The target was a SUI1 domain-containing protein from an amniote, and the sequence used may represent just one domain of it.

Target sequence: MSAIQNLHSFDPFADASKGDELLPGGAEDYIHIRIQQRNGRKTLTTVQGIADDYDKKKLVKAFKKKFACNGTVIEHPEYGEVIQLQGDQRKNICQFLIEIGLAKDDQLKVHGF

The site combined helices bearing hydrophobic and charged side chains with neighboring loops, one of them rich in aspartate. The binder was an antibody Fv, made of the variable domains of a heavy chain (HC) and a light chain (LC).

Starting design: VH: QVQLQESGPGLVKPSETLSLTCTVSGFLIDIISWHWVRQAPGKGLEWLGVIDYGETTYYNTPFTSRLTISVDTSKNQFSLKLSSVTAADTAVYYCARRQYRAFDHWGQGTLVTVSS VL: EIVLTQSPDFQSVTPKEKVTITCRASQSVSNYLHWYQQKPDQSPKLLIKHASQSVSGIPSRFSGSGSGTDFTLTINSLEAEDAATYYCQQSLSESTTFGQGTKLEIK

All structures and effects on binding described here were inferred by computation, not observed in experiments. Numbering runs sequentially along each chain, without an antibody scheme. Binder residues are marked HC or LC, and unmarked residues belong to the target. Each round was compared with the baseline, the best design up to that point.

Round 1 introduced HC I31W in CDR-H1. The isoleucine had no assignable contacts, because the starting design could not be placed reliably on the target. The variant ranked higher and became the baseline. Its tryptophan lay against Tyr54, Lys58, Leu59, Phe96 and Ile100, suggesting that the broad indole ring anchored the antibody by spanning a largely hydrophobic patch.

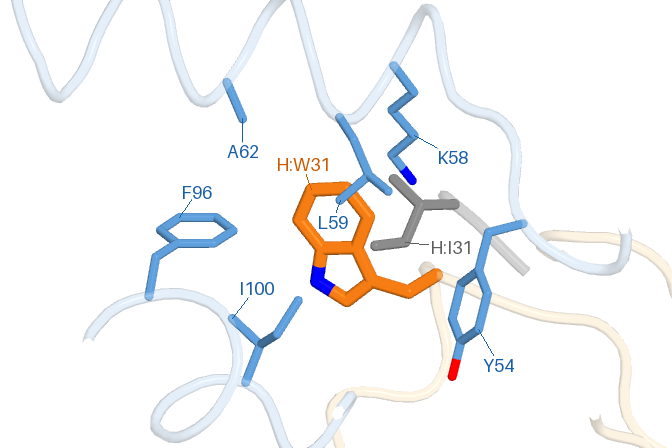
HC I31W near Tyr54, Lys58, Leu59, Ala62, Phe96 and Ile100, with the old side chain gray, the new one orange and target residues blue. Only one of the repeated predictions is pictured each time, with dashes for its possible hydrogen bonds; some don't hold up in repeat predictions, and the text doesn't count them.

Round 2 tested HC R101M in CDR-H3, where the arginine formed a salt bridge with Asp52 and a backbone hydrogen bond to Asp53. The predicted effect was negative, and the mutation was dropped. No dependable binding pose remained, probably because methionine, though long and flexible, has no charge to pair with the acidic loop.

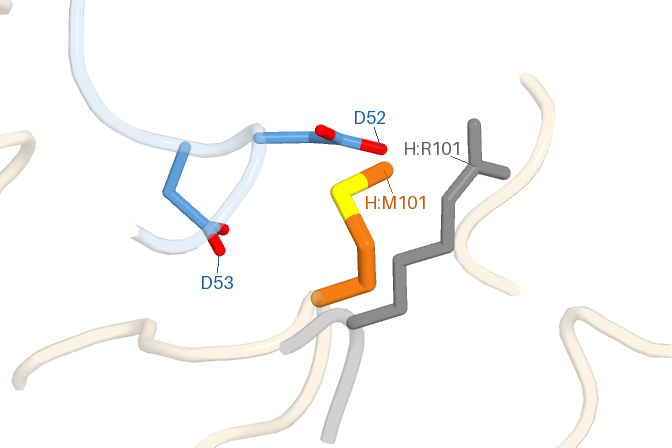
HC R101M beside target Asp52 and Asp53.

In round 3, LC S93G replaced a CDR-L3 serine that had no persistent contact with the target. The design ranked about the same, so the baseline stood. Glycine made no lasting contact either, consistent with a position that contributed little to the interface.

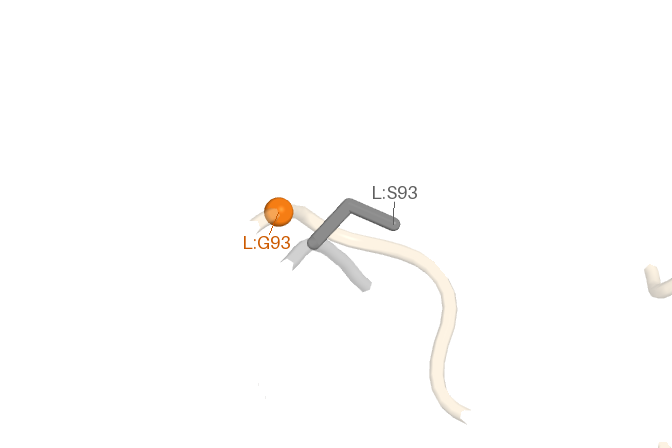
LC S93G, with no target residue close enough to draw.

Round 4 made HC Q99G, removing a CDR-H3 side chain that both hydrogen-bonded to Tyr54 and rested against it. The modelled interaction got weaker, and glutamine was retained. The variant's placement was uncertain. Glycine presumably gave up the hold on Tyr54 and may also have loosened the loop.

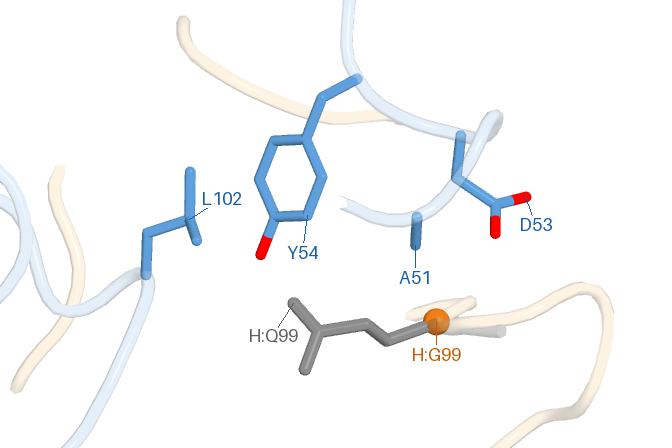
HC Q99G near target Ala51, Asp53, Tyr54 and Leu102.

Round 5 tried HC F27L in CDR-H1, where phenylalanine touched Tyr54, Ile100, Gly101 and Leu102. The mutation was computed to be unfavorable and was set aside. With no reliable pose, new contacts could not be assigned, but branched leucine may have fitted poorly where the flat ring had lain.

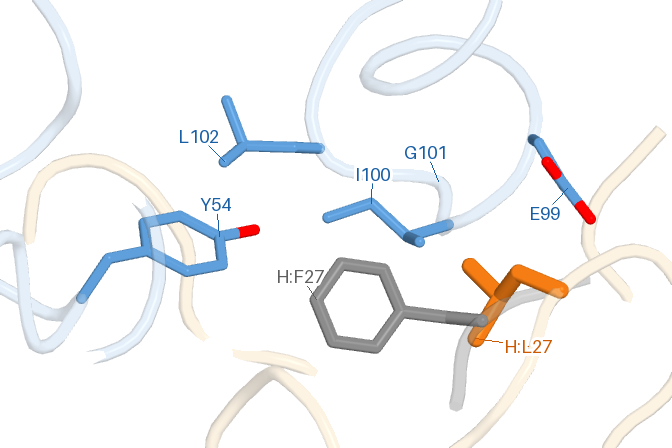
HC F27L near target Tyr54, Ile100, Gly101 and Leu102.

Round 6 paired HC R98N with HC Q99I in CDR-H3. The arginine had formed a salt bridge with Asp53, while the glutamine had packed and hydrogen-bonded with Tyr54. The pair ranked lower and was discarded. The complex was no longer well defined. Asparagine lacks the charge and isoleucine the polar amide, so either mutation or both could have been responsible.

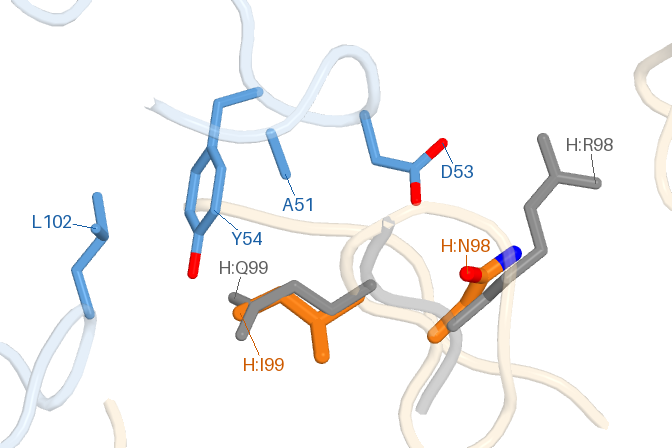
HC R98N and HC Q99I near target Ala51, Asp53, Tyr54 and Leu102.

In round 7, LC Q53H changed a CDR-L2 glutamine that lay against Glu28. The predicted effect was roughly neutral, leaving the baseline in place. Histidine instead touched Gly25 and hydrogen-bonded to its backbone, apparently an exchange of peripheral contacts of similar worth.

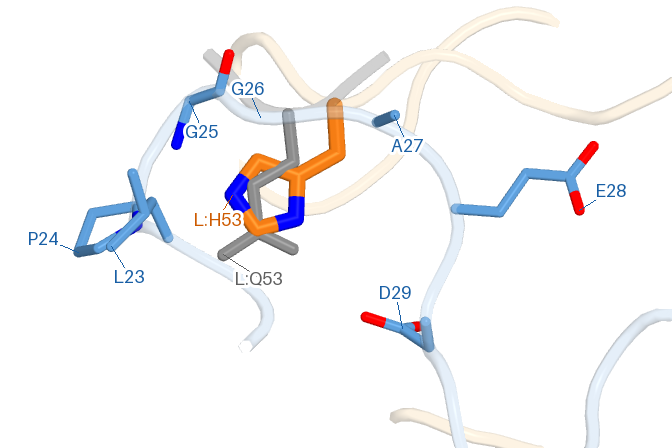
LC Q53H beside the target segment from Leu23 to Asp29.

Round 8 combined HC D30E, HC F103L, LC S93G and LC S95T. HC Asp30 in CDR-H1 made a backbone hydrogen bond to Lys58, whereas the other residues, in CDR-H3 and CDR-L3, had no stable target contacts. The modelled interaction got stronger, and all four mutations were carried forward. Glutamate kept the bond to Lys58, and the others still did not engage the target. Nearby, HC Leu28 gained packing and a backbone-to-backbone hydrogen bond with Ile100. A subtle adjustment of CDR-H1 may have helped, although no single mutation could be credited.

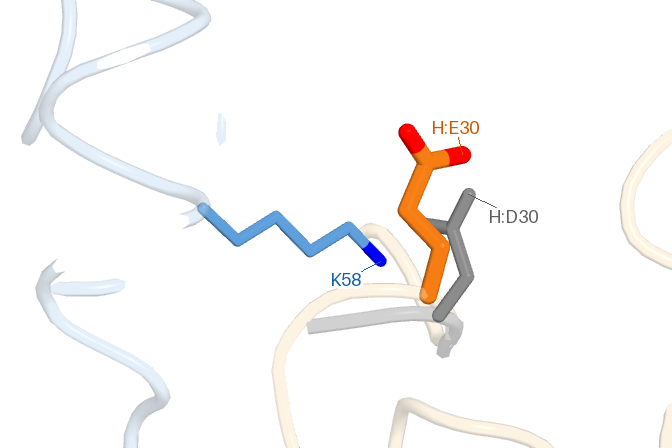
HC D30E beside target Lys58.

Round 9 brought together HC W31Q and HC Y100L. The tryptophan covered its hydrophobic patch, now including Ala62. The CDR-H3 tyrosine touched Ala51, hydrogen-bonded to the Gly49 backbone and used its own backbone to bond to Asp53. This variant ranked far lower and was rejected. It had no trustworthy pose. Replacing the indole with a smaller, polar group was a likely cause, though the tyrosine's share could not be separated.

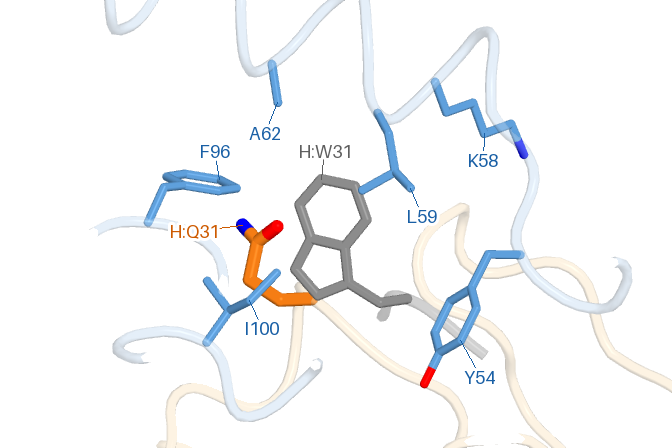
HC W31Q among target Tyr54, Lys58, Leu59, Ala62, Phe96 and Ile100.

Round 10 introduced HC G54D in CDR-H2 and LC V55M in CDR-L2, at positions without sustained target contact. The pair was computed to be favorable and joined the baseline. Neither new residue engaged the target, and HC Tyr100 lost its hydrogen bond to Gly49, so the contacts did not explain the gain.

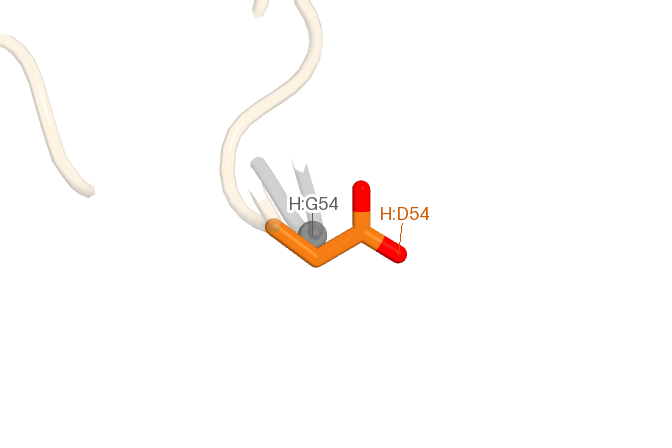
HC G54D, with no target residue within drawing range.

Round 11 applied HC F27L to the updated baseline, in which phenylalanine touched Tyr54, Gly101 and Leu102. The predicted effect was negative, and phenylalanine stayed. Leucine reached only Gly101, and HC Leu28 lost its packing and backbone bond with Ile100. These losses apparently outweighed new hydrogen bonds from HC Gln99 to the Leu102 backbone and from HC Tyr100 to the Gly49 backbone.

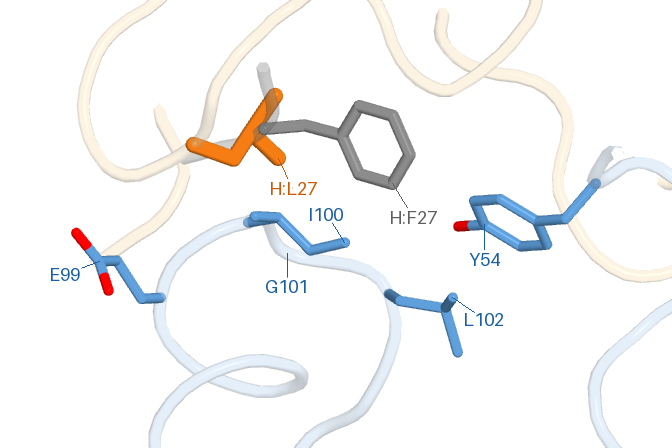
HC F27L beside target Tyr54 and the stretch from Glu99 to Leu102.

Round 12 combined HC W31Q, HC I32D, HC Y100I and HC R101K. The tryptophan occupied the hydrophobic patch, and the adjacent isoleucine lay against Asp53 and Tyr54. The tyrosine touched Asp29 and Ala51, the arginine paired with Asp52, and both bonded to Asp53 through their backbones. The modelled interaction got much weaker, and none of the mutations was kept. The antibody could not be positioned with confidence. Losing the indole and placing an aspartate near Asp53 were plausible causes, but neither was isolated.

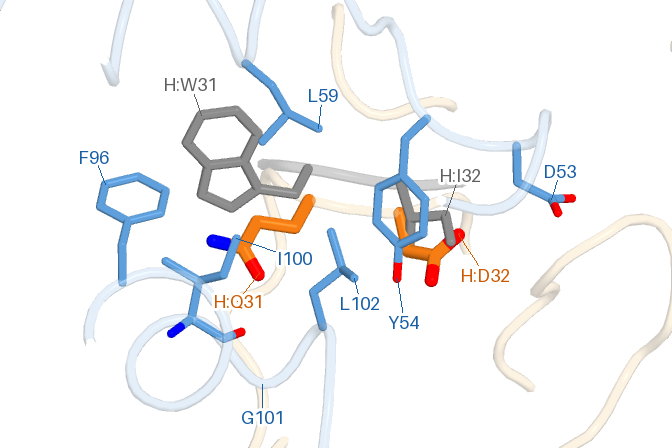
HC W31Q and HC I32D, laid onto the earlier design's pose, near target Asp53, Tyr54, Leu59, Phe96 and Ile100.

In round 13, HC E30D and HC W31V changed the residue whose backbone bonded to Lys58 and the tryptophan on the hydrophobic patch. The variant ranked lower and was not adopted. Aspartate preserved the Lys58 bond. Valine touched Tyr54, Lys58 and Leu59 and made a backbone-to-backbone bond with Asp55, but missed Ala62, Phe96 and Ile100. The pose shifted: HC Tyr53 gained contacts with Tyr54 and Lys58, while HC Leu28 lost its bond to Ile100 and HC Arg101 its salt bridge to Asp52. Valine was probably too small to span the patch, although it was not tested alone.

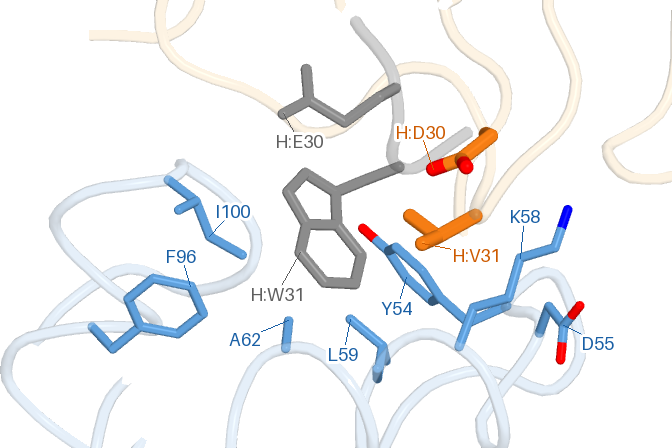
HC E30D and HC W31V near target Tyr54, Asp55, Lys58, Leu59, Ala62, Phe96 and Ile100.

Round 14 tested LC E94L, at a CDR-L3 glutamate with no regular partner on the target. The predicted effect was positive, and leucine entered the baseline. It made no consistent contact either. Removing a negative charge may have eased long-range repulsion from the acidic site, but the contacts themselves offered no explanation.

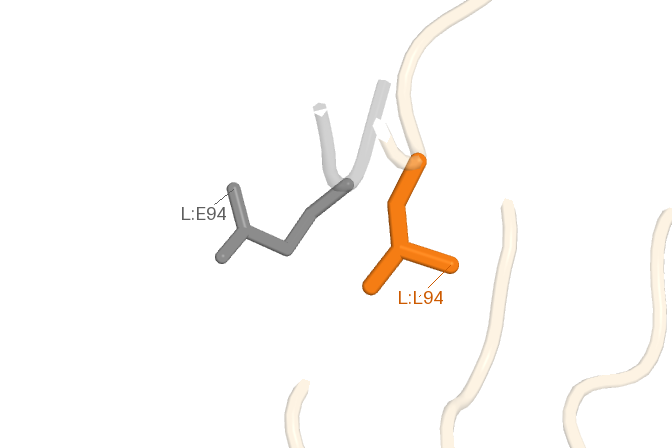
LC E94L, with no target residue near enough to show.

Round 15 made HC F27V, HC Y53L, HC R97K and HC Y100K. The phenylalanine touched Tyr54, Gly101 and Leu102, HC Tyr53 in CDR-H2 rested on Asp55, and HC Arg97 in CDR-H3 grazed Gly101. HC Tyr100 contacted Asp29, Ala51 and Asp53. The set was computed to be strongly unfavorable, and the baseline was unchanged. No convincing pose emerged. Removing aromatic rings from all three HC loops may have cost too much packing, but the individual effects were unresolved.

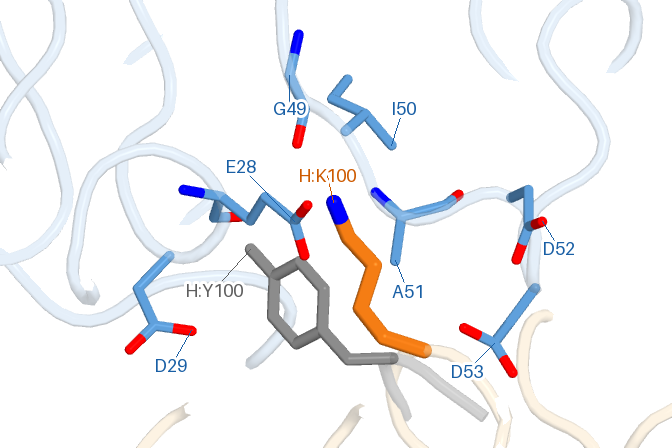
HC Y100K, laid onto the earlier design's pose, near target Asp29, Gly49, Ala51 and Asp53.

Round 16 introduced HC F27S, replacing the ring that lay against Tyr54, Gly101 and Leu102. The modelled interaction got stronger, and serine was carried forward. It only brushed Ile100 and Gly101, but HC Tyr53 gained a hydrogen bond to Asp55 and packing against Lys58, while HC Arg97 bonded to the Gly101 backbone. A small polar residue may have let the surrounding loops settle, whereas leucine gave up the ring's contacts without freeing enough room.

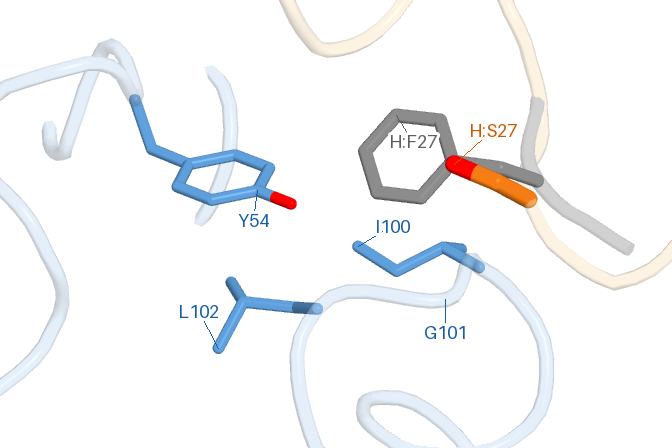
HC F27S near target Tyr54, Ile100, Gly101 and Leu102.

In round 17, HC R98G removed the side chain that formed a salt bridge with Asp53. The design ranked far lower, so arginine remained. As with the asparagine-containing variant in round 6, the binding mode became uncertain. Loss of the charge pair would fit both results, and glycine may also have made CDR-H3 too flexible.

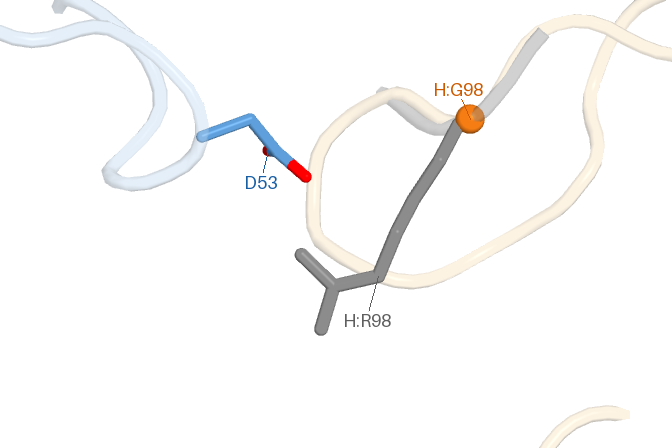
HC R98G, laid onto the earlier design's pose, beside target Asp53.

Round 18 paired HC Y53R with HC Y100R. The first tyrosine hydrogen-bonded to Asp55 and lay against it and Lys58, while the second touched Ala51 and made a backbone bond to Asp53. The modelled interaction was essentially unchanged, and the baseline was kept. HC Arg53 lay along Asp53, Tyr54 and Asp55, bonding to the Asp53 backbone. HC Arg100 preserved the tyrosine's contacts, adding packing and a salt bridge with Asp29 and a bond to the Gly49 backbone. LC Gln53 also gained a hydrogen bond to Asp29. The cost of desolvating and ordering flexible arginines may have offset these additions.

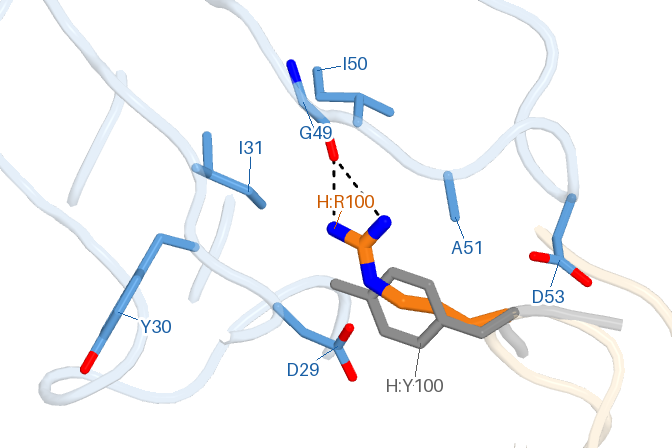
HC Y100R near target Asp29, Gly49, Ala51 and Asp53.

The best design overall was therefore the baseline from round 16. It carried HC F27S, D30E, I31W, G54D and F103L, together with LC V55M, S93G, E94L and S95T. It ranked far higher than the start, and its interface was predicted with confidence.

Final design: VH: QVQLQESGPGLVKPSETLSLTCTVSGSLIEWISWHWVRQAPGKGLEWLGVIDYDETTYYNTPFTSRLTISVDTSKNQFSLKLSSVTAADTAVYYCARRQYRALDHWGQGTLVTVSS VL: EIVLTQSPDFQSVTPKEKVTITCRASQSVSNYLHWYQQKPDQSPKLLIKHASQSMSGIPSRFSGSGSGTDFTLTINSLEAEDAATYYCQQSLGLTTTFGQGTKLEIK

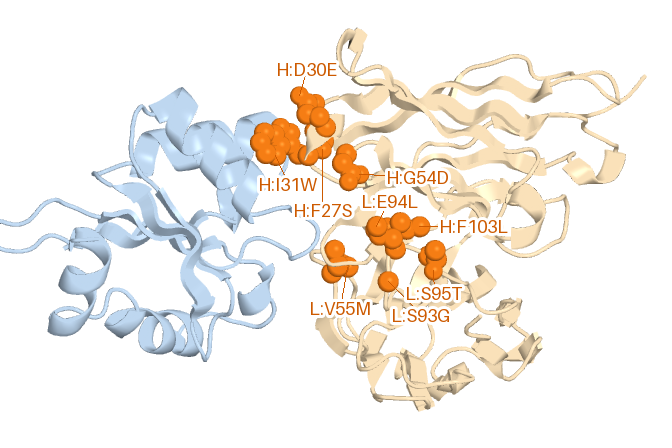
The whole final complex, with the target pale blue, the binder pale orange and side chains that differ from the start as orange spheres.

Taken together, the predictions favored an interface carried mainly by CDR-H1 and CDR-H3. At HC position 31, they favored a large aromatic side chain, tryptophan, spanning Tyr54, Lys58, Leu59, Ala62, Phe96 and Ile100. Against the acidic loop, they favored HC Arg98 and HC Arg101, paired with Asp53 and Asp52 respectively, and the amide of HC Gln99 on Tyr54. Supporting contacts came from HC Leu28 on Ile100, the HC Glu30 backbone on Lys58, HC Ile32 on Asp53 and Tyr54, HC Arg97 on Gly101, and a salt bridge from framework LC Lys49 to Asp29.

Around that core, serine was preferred to phenylalanine at HC position 27, and phenylalanine to leucine. HC positions 53 and 100 accepted a pair of tyrosines or of arginines about equally, and leucine ranked above glutamate at LC position 94 without any lasting contact. The predictions argued against shrinking the tryptophan, neutralizing the salt-bridging arginines or removing the amide of HC Gln99, and, less certainly, against placing an acidic side chain directly beside Asp53.